# Shaping an antibody Fv against a bacterial ABM domain protein

The target is a bacterial protein containing an ABM domain. The site of interest combines a largely hydrophobic stretch of helix, strands bearing both charged and nonpolar residues, and neighboring loops.

Target sequence: MSTRAAAIAVASTLSMLALPGSATAVESKMPFIRIAELEIDPAQLEAFKAAIAEGVEAAVRIEPKVLALYAVAERERPTHIRVFEIYADEQAYAQHIQTAHFRKFFESTLPMVVSRRLIDTVPVVLGAKP

Starting Fv: VH: QVQLQESGPGLVKPSETLSLTCTVSGFSISGRLYHWVRQAPGKGLEWLGVILSEGDTIYNTPFTSRLTISVDTSKNQFSLKLSSVTAADTAVYYCARTEKGGLGHWGQGTLVTVSS VL: EIVLTQSPDFQSVTPKEKVTITCRASQSVGIYLHWYQQKPDQSPKLLIKHASELLSGIPSRFSGSGSGTDFTLTINSLEAEDAATYYCQQSKSYPLTFGQGTKLEIK

Predicted starting complex, target first:
Amino acid sequence: MSTRAAAIAVASTLSMLALPGSATAVESKMPFIRIAELEIDPAQLEAFKAAIAEGVEAAVRIEPKVLALYAVAERERPTHIRVFEIYADEQAYAQHIQTAHFRKFFESTLPMVVSRRLIDTVPVVLGAKP
Amino acid sequence: QVQLQESGPGLVKPSETLSLTCTVSGFSISGRLYHWVRQAPGKGLEWLGVILSEGDTIYNTPFTSRLTISVDTSKNQFSLKLSSVTAADTAVYYCARTEKGGLGHWGQGTLVTVSS
Amino acid sequence: EIVLTQSPDFQSVTPKEKVTITCRASQSVGIYLHWYQQKPDQSPKLLIKHASELLSGIPSRFSGSGSGTDFTLTINSLEAEDAATYYCQQSKSYPLTFGQGTKLEIK
């Protein structure tokens, strides 16, 4: 997968004029969006579900820049967990993985994980009800 | 069939860095969890740490300042570096992979002797 | 850190006898306790996972039981090839830890 991070900074000459109502260049925000594909040890699946529910609750409550964390299990393969993760930016993700609640989740659940694949993405569209 | 094989120098001088590589064959290293475990002569098994293919690691507490585990997915390898070694670090070093419960695949082990 | 204490450290046993090895955890590990066999100059071999699940290819004379803090590995009719060192290992939490080992020898 080829990902091109393009930060387009539009330098507005209007900001150099310092006039009332001058338009300024709008900084492009690039949300950091990742899909985690996990396979969980069947014997530990219920413990994993409890741990990720706790970790997601803590992250959303504590970290304003963690915009969404959705964890689902495949219907036909319930040990296959998919996590859709939206962070305000890459720095928000970097901070998230340093939090005490993330480290607790990561360290307690890593023994339960058979495989993990992280998929970097670019948004096509992000729709949700307010 | 997955196979793991340790490689690296069998002799390391005190205060230097012990460096080992585990080569994984028959299976892609990507997405799995890999461990280093060691065993001093005549002693029990000691877990050193785990790595995922994206580089996330957890180290055993006594080793957090001296141990680095890294992964090279293009070579299907992961590696161990243990700095500032002493005679107490003389051991057989094993690489292993997490399975659905426990460590189900192990390398054959390689003896590393720390001696002047 | 969860400490695993095995008993006995060493046992010399007669073929066909029943052997019991215990593993006690310093805090509950649920069922996330595994047993390994290691013969001289060999890598450890996983025998039993999740306290009681025998791996494919392991003889039925081996069994495991327990949960929480107290676990037992049983060899119901010992054979000469079972001479080895046995380790328990927990995967409830990091760091992963092993018991100190139980060495079985055949008389």

Residues are numbered sequentially along each chain, not by an antibody scheme. Binder residues carry the label VH or VL, and unlabeled residues belong to the target. All structures, and all judgments of whether a swap strengthens, weakens or maintains binding, are computed rather than measured. Each variant is built on, and compared with, the parent: the best design so far.

## 1. VH leucine 52 to glutamine and VL tyrosine 94 to alanine

The binder with these swaps is predicted to fall far short of the parent. VH Leu52 originally rests against Leu110 and Arg116, and VL Tyr94 against Leu110 and Pro111, but the variant cannot be placed reliably on the target. Losing nonpolar cover around Leu110 is a plausible cause, although neither swap can be blamed alone.

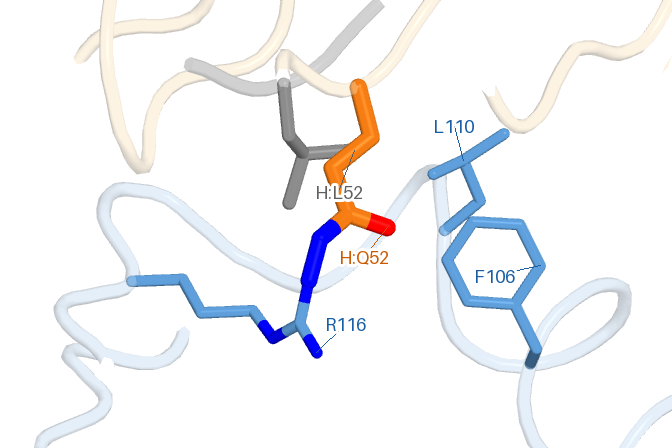
VH leucine 52 (gray) to glutamine (orange), with the target's Phe106, Leu110 and Arg116 in blue. In every panel, a dashed line is a polar contact in that particular model; the text goes by what most predictions agree on, which may be fewer bonds.

## 2. VH glycine 101 to glutamate

The verdict on this swap is much poorer predicted binding. The glycine, in CDR-H3, only grazes Asp41, and with glutamate no dependable complex emerges. A side chain here may crowd the target loop, and a negative one could also repel Asp41.

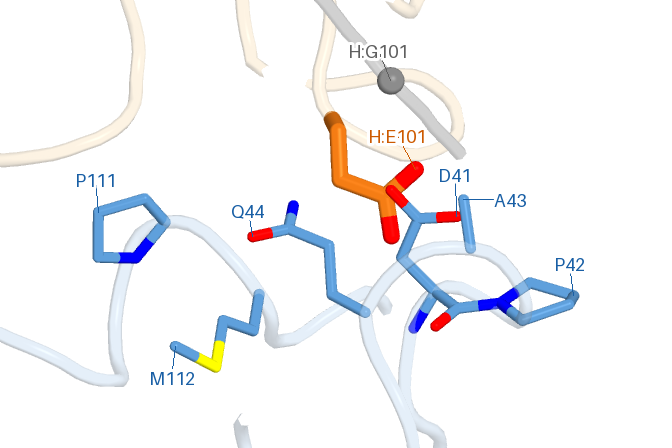
VH glycine 101 to glutamate, overlaid on the parent's pose near Asp41, Gln44 and Pro111.

## 3. VL tyrosine 94 to lysine

This variant's modeled affinity appears far lower than the parent's. The aromatic ring lies against Leu110 and Pro111, whereas the lysine variant has no convincing binding orientation. A flexible, charged side chain is probably a poor partner for this hydrophobic patch.

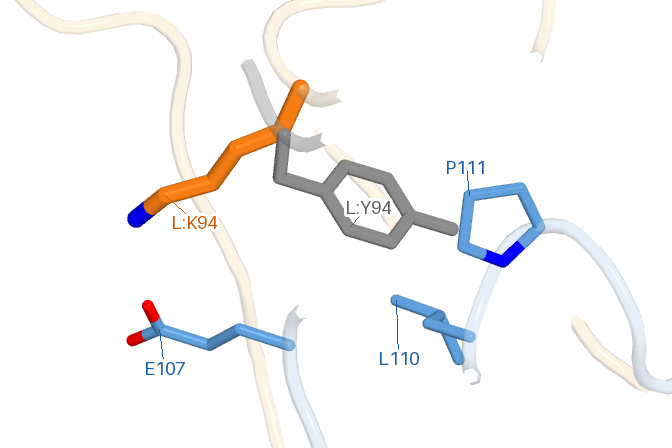
VL tyrosine 94 to lysine, beside Glu107, Leu110 and Pro111.

## 4. VH leucine 33 to isoleucine and VH valine 50 to alanine

After these swaps, the binder is expected to show about the parent's affinity. VH Ile33 keeps the leucine's contact with Leu110 and adds Val113, while VH Ala50 gives up the valine's faint touch on Leu110. These conservative changes may be individually neutral or may cancel, and neither is retained.

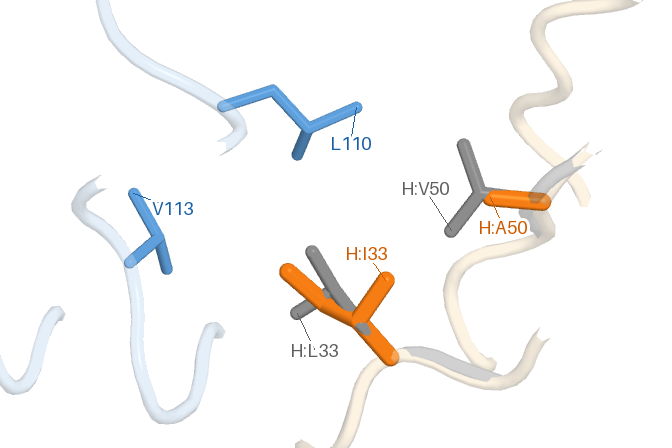
VH leucine 33 to isoleucine and valine 50 to alanine near Leu110 and Val113, with the parent overlaid on the new pose.

## 5. VH leucine 52 to isoleucine

With isoleucine in place, predicted binding tracks the parent closely. The side chain still meets Arg116 but no longer Leu110, so that particular contact seems dispensable when the position stays hydrophobic. The starting design remains the parent.

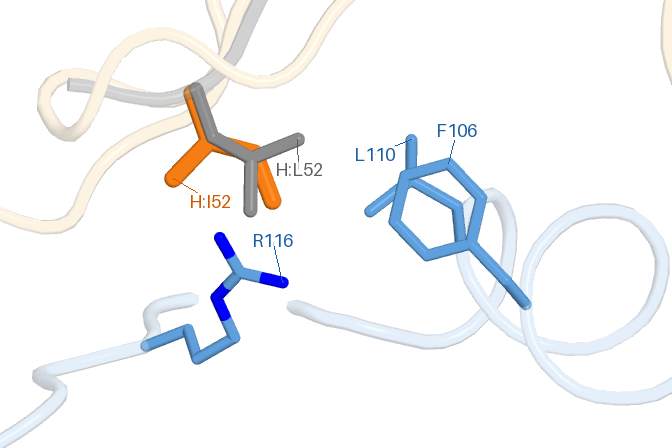
VH leucine 52 to isoleucine, with Phe106, Leu110 and Arg116.

## 6. VH threonine 98 to lysine

Introducing lysine increases the computed affinity. Threonine scarcely reaches Val113, whereas the longer lysine lies against Pro111 and hydrogen bonds to its backbone. Supplying a donor to the proline's carbonyl oxygen likely explains the gain. This variant becomes the parent.

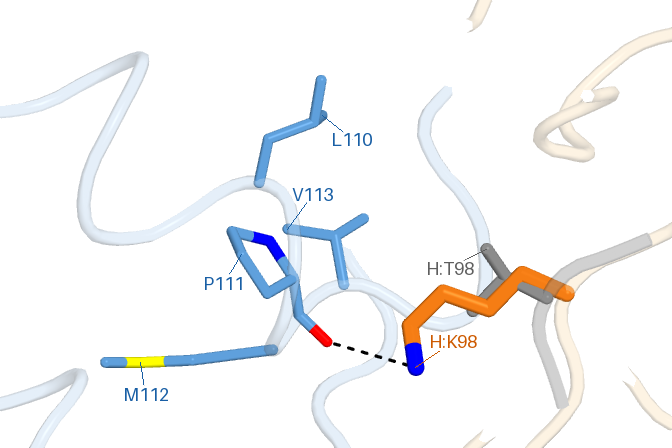
VH threonine 98 to lysine, alongside Leu110, Pro111, Met112 and Val113.

## 7. VH lysine 100 to isoleucine and VL glycine 30 to asparagine

The binder with this pair is predicted to outbind the parent by a wide margin. VH Ile100 forfeits the lysine's salt bridge to Glu39 but preserves packing against Pro42 and Val114. VL position 30 makes no lasting contact before or after.

Elsewhere, VH Arg32 gains a hydrogen bond to the Val114 backbone, and VL Tyr32 settles against Ala43 and bonds to its backbone, while VH Lys98 loses its packing against Pro111. Isoleucine plausibly suits its nonpolar neighbors better, but the two swaps are not separated here. Both carry forward.

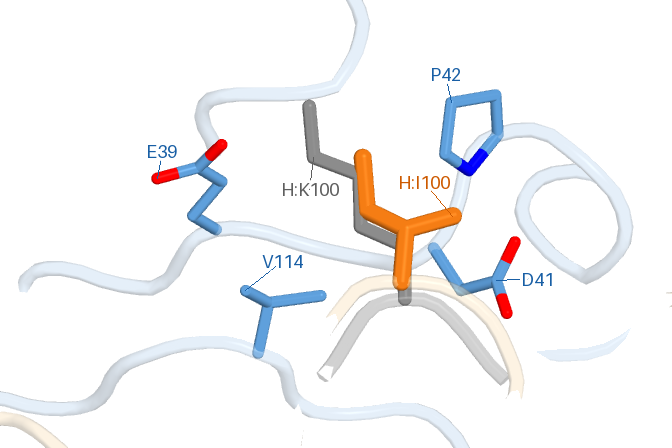
VH lysine 100 to isoleucine, among Glu39, Asp41, Pro42 and Val114.

## 8. VH glycine 101 to histidine

The result for histidine is much weaker predicted binding. In this parent, the glycine's backbone hydrogen bonds to Asp41; histidine holds no stable contact. VH Arg32 also loses its bond to Val114, and VL Tyr32 and VL His50 stop packing against Ala43. As glutamate also fares badly, lack of room or a need for glycine's flexibility is a likelier explanation than charge alone.

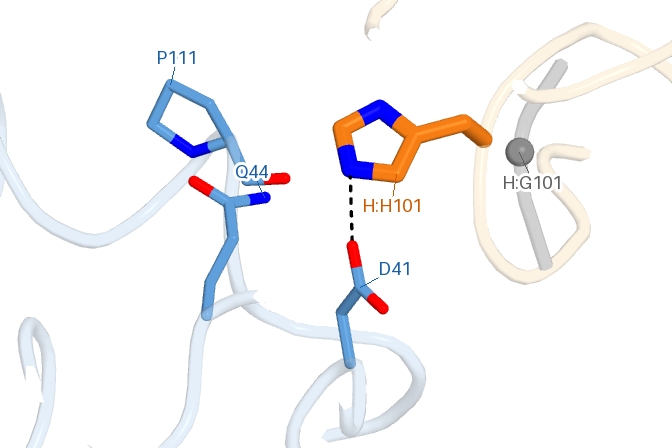
VH glycine 101 to histidine near Asp41, Gln44 and Pro111, with the parent overlaid on the new pose.

## 9. VL tyrosine 32 to leucine

The leucine variant's computed affinity appears higher than the parent's. Tyrosine contacts Ala43 and Gln44 and hydrogen bonds to the Ala43 backbone. Leucine keeps only the Gln44 contact, but neighboring VL Ile31 now meets Ala43. The smaller residue may let CDR-L1 fit more snugly, outweighing the lost bond. This variant is the new parent.

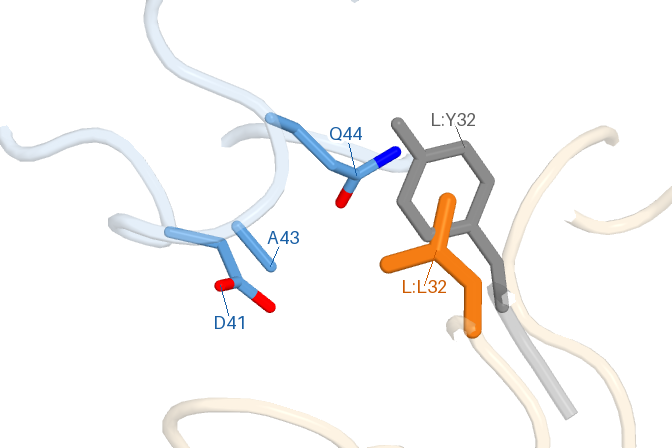
VL tyrosine 32 to leucine, facing Asp41, Ala43 and Gln44.

## 10. VL tyrosine 94 to isoleucine

After this swap, predicted affinity is roughly level with the parent's. Isoleucine loses Leu110 but stays against Pro111. Set beside the lysine result, this suggests that hydrophobic bulk matters more here than aromaticity. The parent keeps tyrosine.

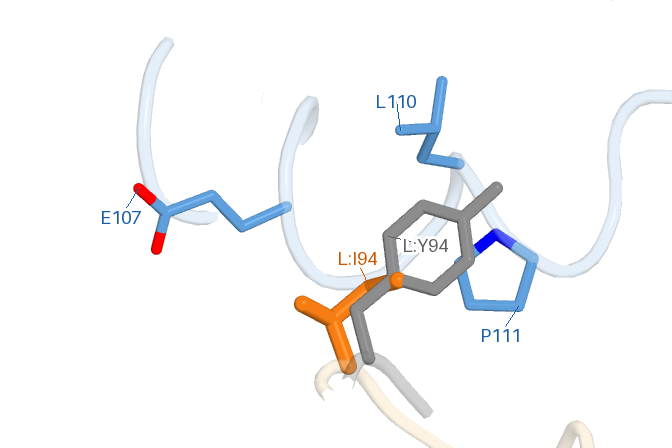
VL tyrosine 94 to isoleucine, beside Glu107, Leu110 and Pro111.

## 11. VH isoleucine 100 to glycine

As long as it carries this glycine, the binder is expected to trail far behind the parent. Packing against Pro42 and Val114 dwindles to glancing contact with Asp41 and Val114, and VH Ile58 parts from Phe106. Removing the side chain probably leaves a hydrophobic surface uncovered.

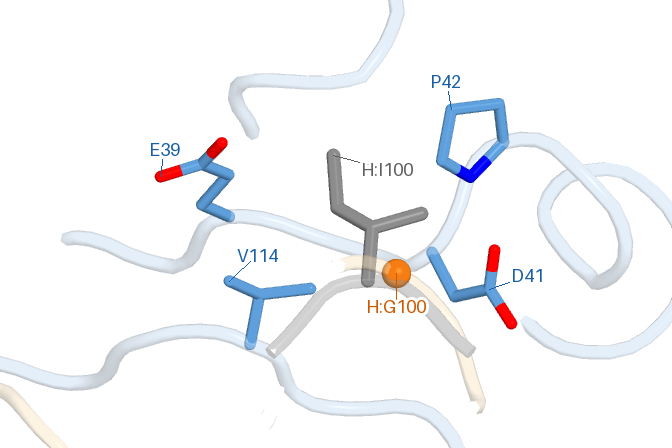
VH isoleucine 100 to glycine, with Glu39, Asp41, Pro42 and Val114.

## 12. VL serine 91 to threonine and VL serine 93 to tryptophan

Introducing these swaps decreases the modeled affinity. Before and after, VL position 91 merely brushes Gln44 and Pro111, and VL position 93 brushes Pro111. The added bulk buys no new packing, but the contacts do not explain the loss.

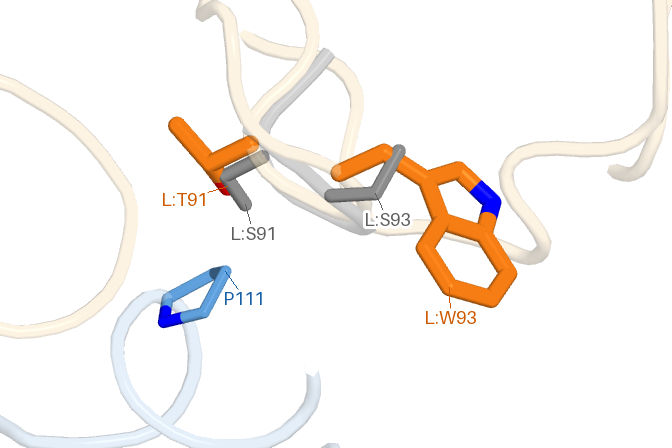
VL serine 91 to threonine and serine 93 to tryptophan, near Pro111.

## 13. VH aspartate 56 to glutamate

The binder with glutamate approximately matches the parent in predicted binding. Both acids form a salt bridge with Arg116, and the longer one also reaches Phe106 without evident benefit. The charge pair seems to tolerate either length, and aspartate stays.

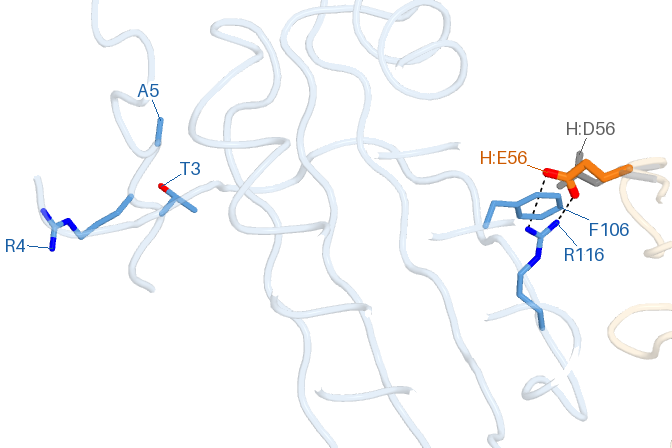
VH aspartate 56 to glutamate, with Arg4, Phe106 and Arg116.

## 14. VH glycine 31 to tryptophan

The net effect of tryptophan is poorer predicted binding. The backbone-to-backbone hydrogen bond with Arg116 survives, and the indole adds packing against Arg117. VH Arg32 also picks up Ser115, and VH Lys98 picks up Val113. These gains leave the decline unexplained, though replacing glycine may strain the loop.

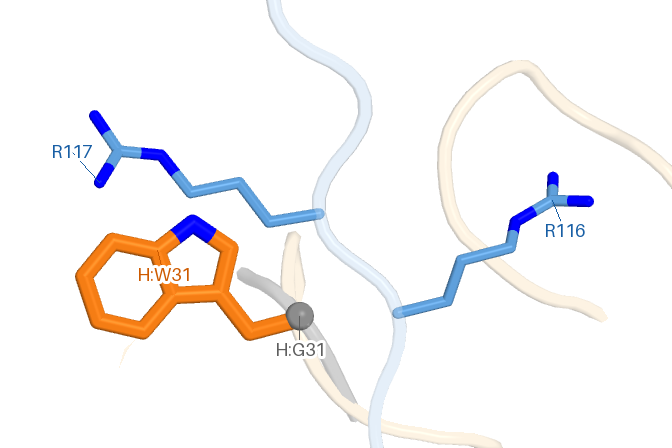
VH glycine 31 to tryptophan, next to Arg116 and Arg117.

## 15. VH leucine 33 to glutamate

This variant's computed affinity looks far lower than the parent's. Leucine sits against Leu110 and Val113, whereas glutamate only skims them and Val114. CDR-H2 suffers too: VH Leu52 leaves Arg116, VH Asp56 loses its salt bridge, and VH Glu54 loses its hydrogen bond to the Leu118 backbone. The cost of burying a carboxylate against nonpolar residues probably unsettles the region.

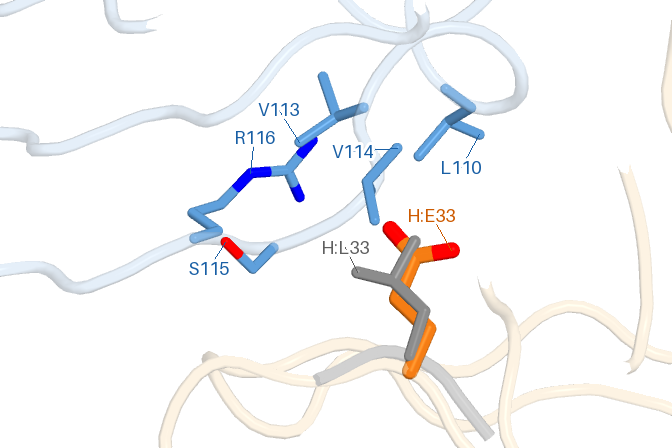
VH leucine 33 to glutamate, opposite Leu110, Val113, Val114 and Arg116.

## 16. VH isoleucine 100 to arginine

After this swap, the binder is predicted to show a large loss in affinity. Arginine retains contact with Pro42 and Val114 and restores the Glu39 salt bridge, but the binder shifts on the target, with VH Lys98 now meeting Val113. The ion pair apparently cannot repay the cost of accommodating a long, charged side chain.

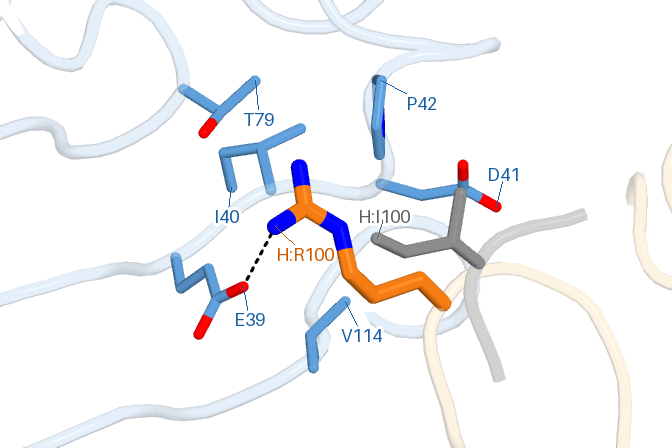
VH isoleucine 100 to arginine, among Glu39, Asp41, Pro42 and Val114.

## 17. VL lysine 92 to histidine

With histidine included, the binder is expected to stay close to the parent. Either residue makes only marginal contact with Gln44 and Pro111, which probably explains the indifference. Lysine is retained.

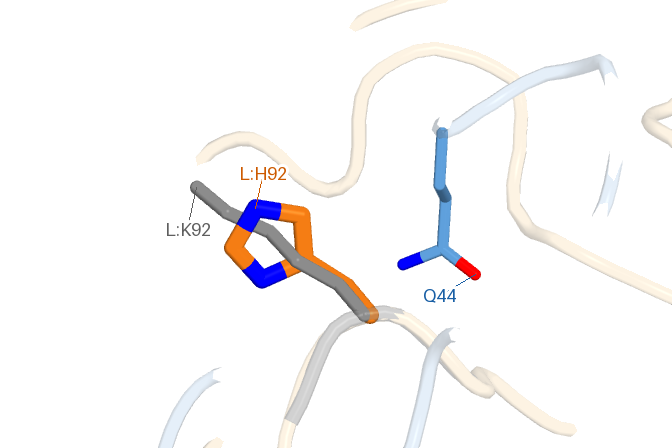
VL lysine 92 to histidine near Gln44, with the parent overlaid on the new pose.

## The resulting design

Variant 9 is the best overall, with predicted binding far stronger than that of the starting Fv. It carries VH Lys98, VH Ile100, VL Asn30 and VL Leu32.

Final Fv: VH: QVQLQESGPGLVKPSETLSLTCTVSGFSISGRLYHWVRQAPGKGLEWLGVILSEGDTIYNTPFTSRLTISVDTSKNQFSLKLSSVTAADTAVYYCARKEIGGLGHWGQGTLVTVSS VL: EIVLTQSPDFQSVTPKEKVTITCRASQSVNILLHWYQQKPDQSPKLLIKHASELLSGIPSRFSGSGSGTDFTLTINSLEAEDAATYYCQQSKSYPLTFGQGTKLEIK

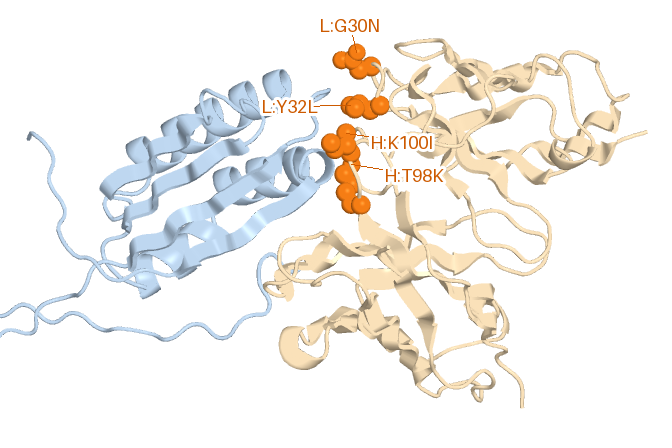
The final complex, with the target pale blue, the binder pale orange and side chains that differ from the start as orange spheres.

## What this target asks of a binder

The predictions favor hydrophobic cover for the helix around Leu110 and Pro111, supplied by VH Leu33, VH Leu52, VH Ile58 and VL Tyr94. They also favor aliphatic side chains at VH position 100, against Pro42 and Val114, and at VL position 32, against Gln44.

Polar contacts complete the modeled interface. VH Lys98 provides a long donor to the Pro111 backbone, VH Gly31 and VH Arg32 bond to the strand backbone, and the acids VH Glu54 and VH Asp56 pair with Arg116. VH Gly101 and VL His50 hydrogen bond to Asp41.

The predictions disfavor charge at VH positions 33 and 100 and VL position 94, removal of the side chain at VH position 100, bulky replacements for VH Gly31 or VH Gly101, and enlarging VL Ser91 and VL Ser93 together. On this surface, they reward a well-fitted side chain more than an extra contact or salt bridge.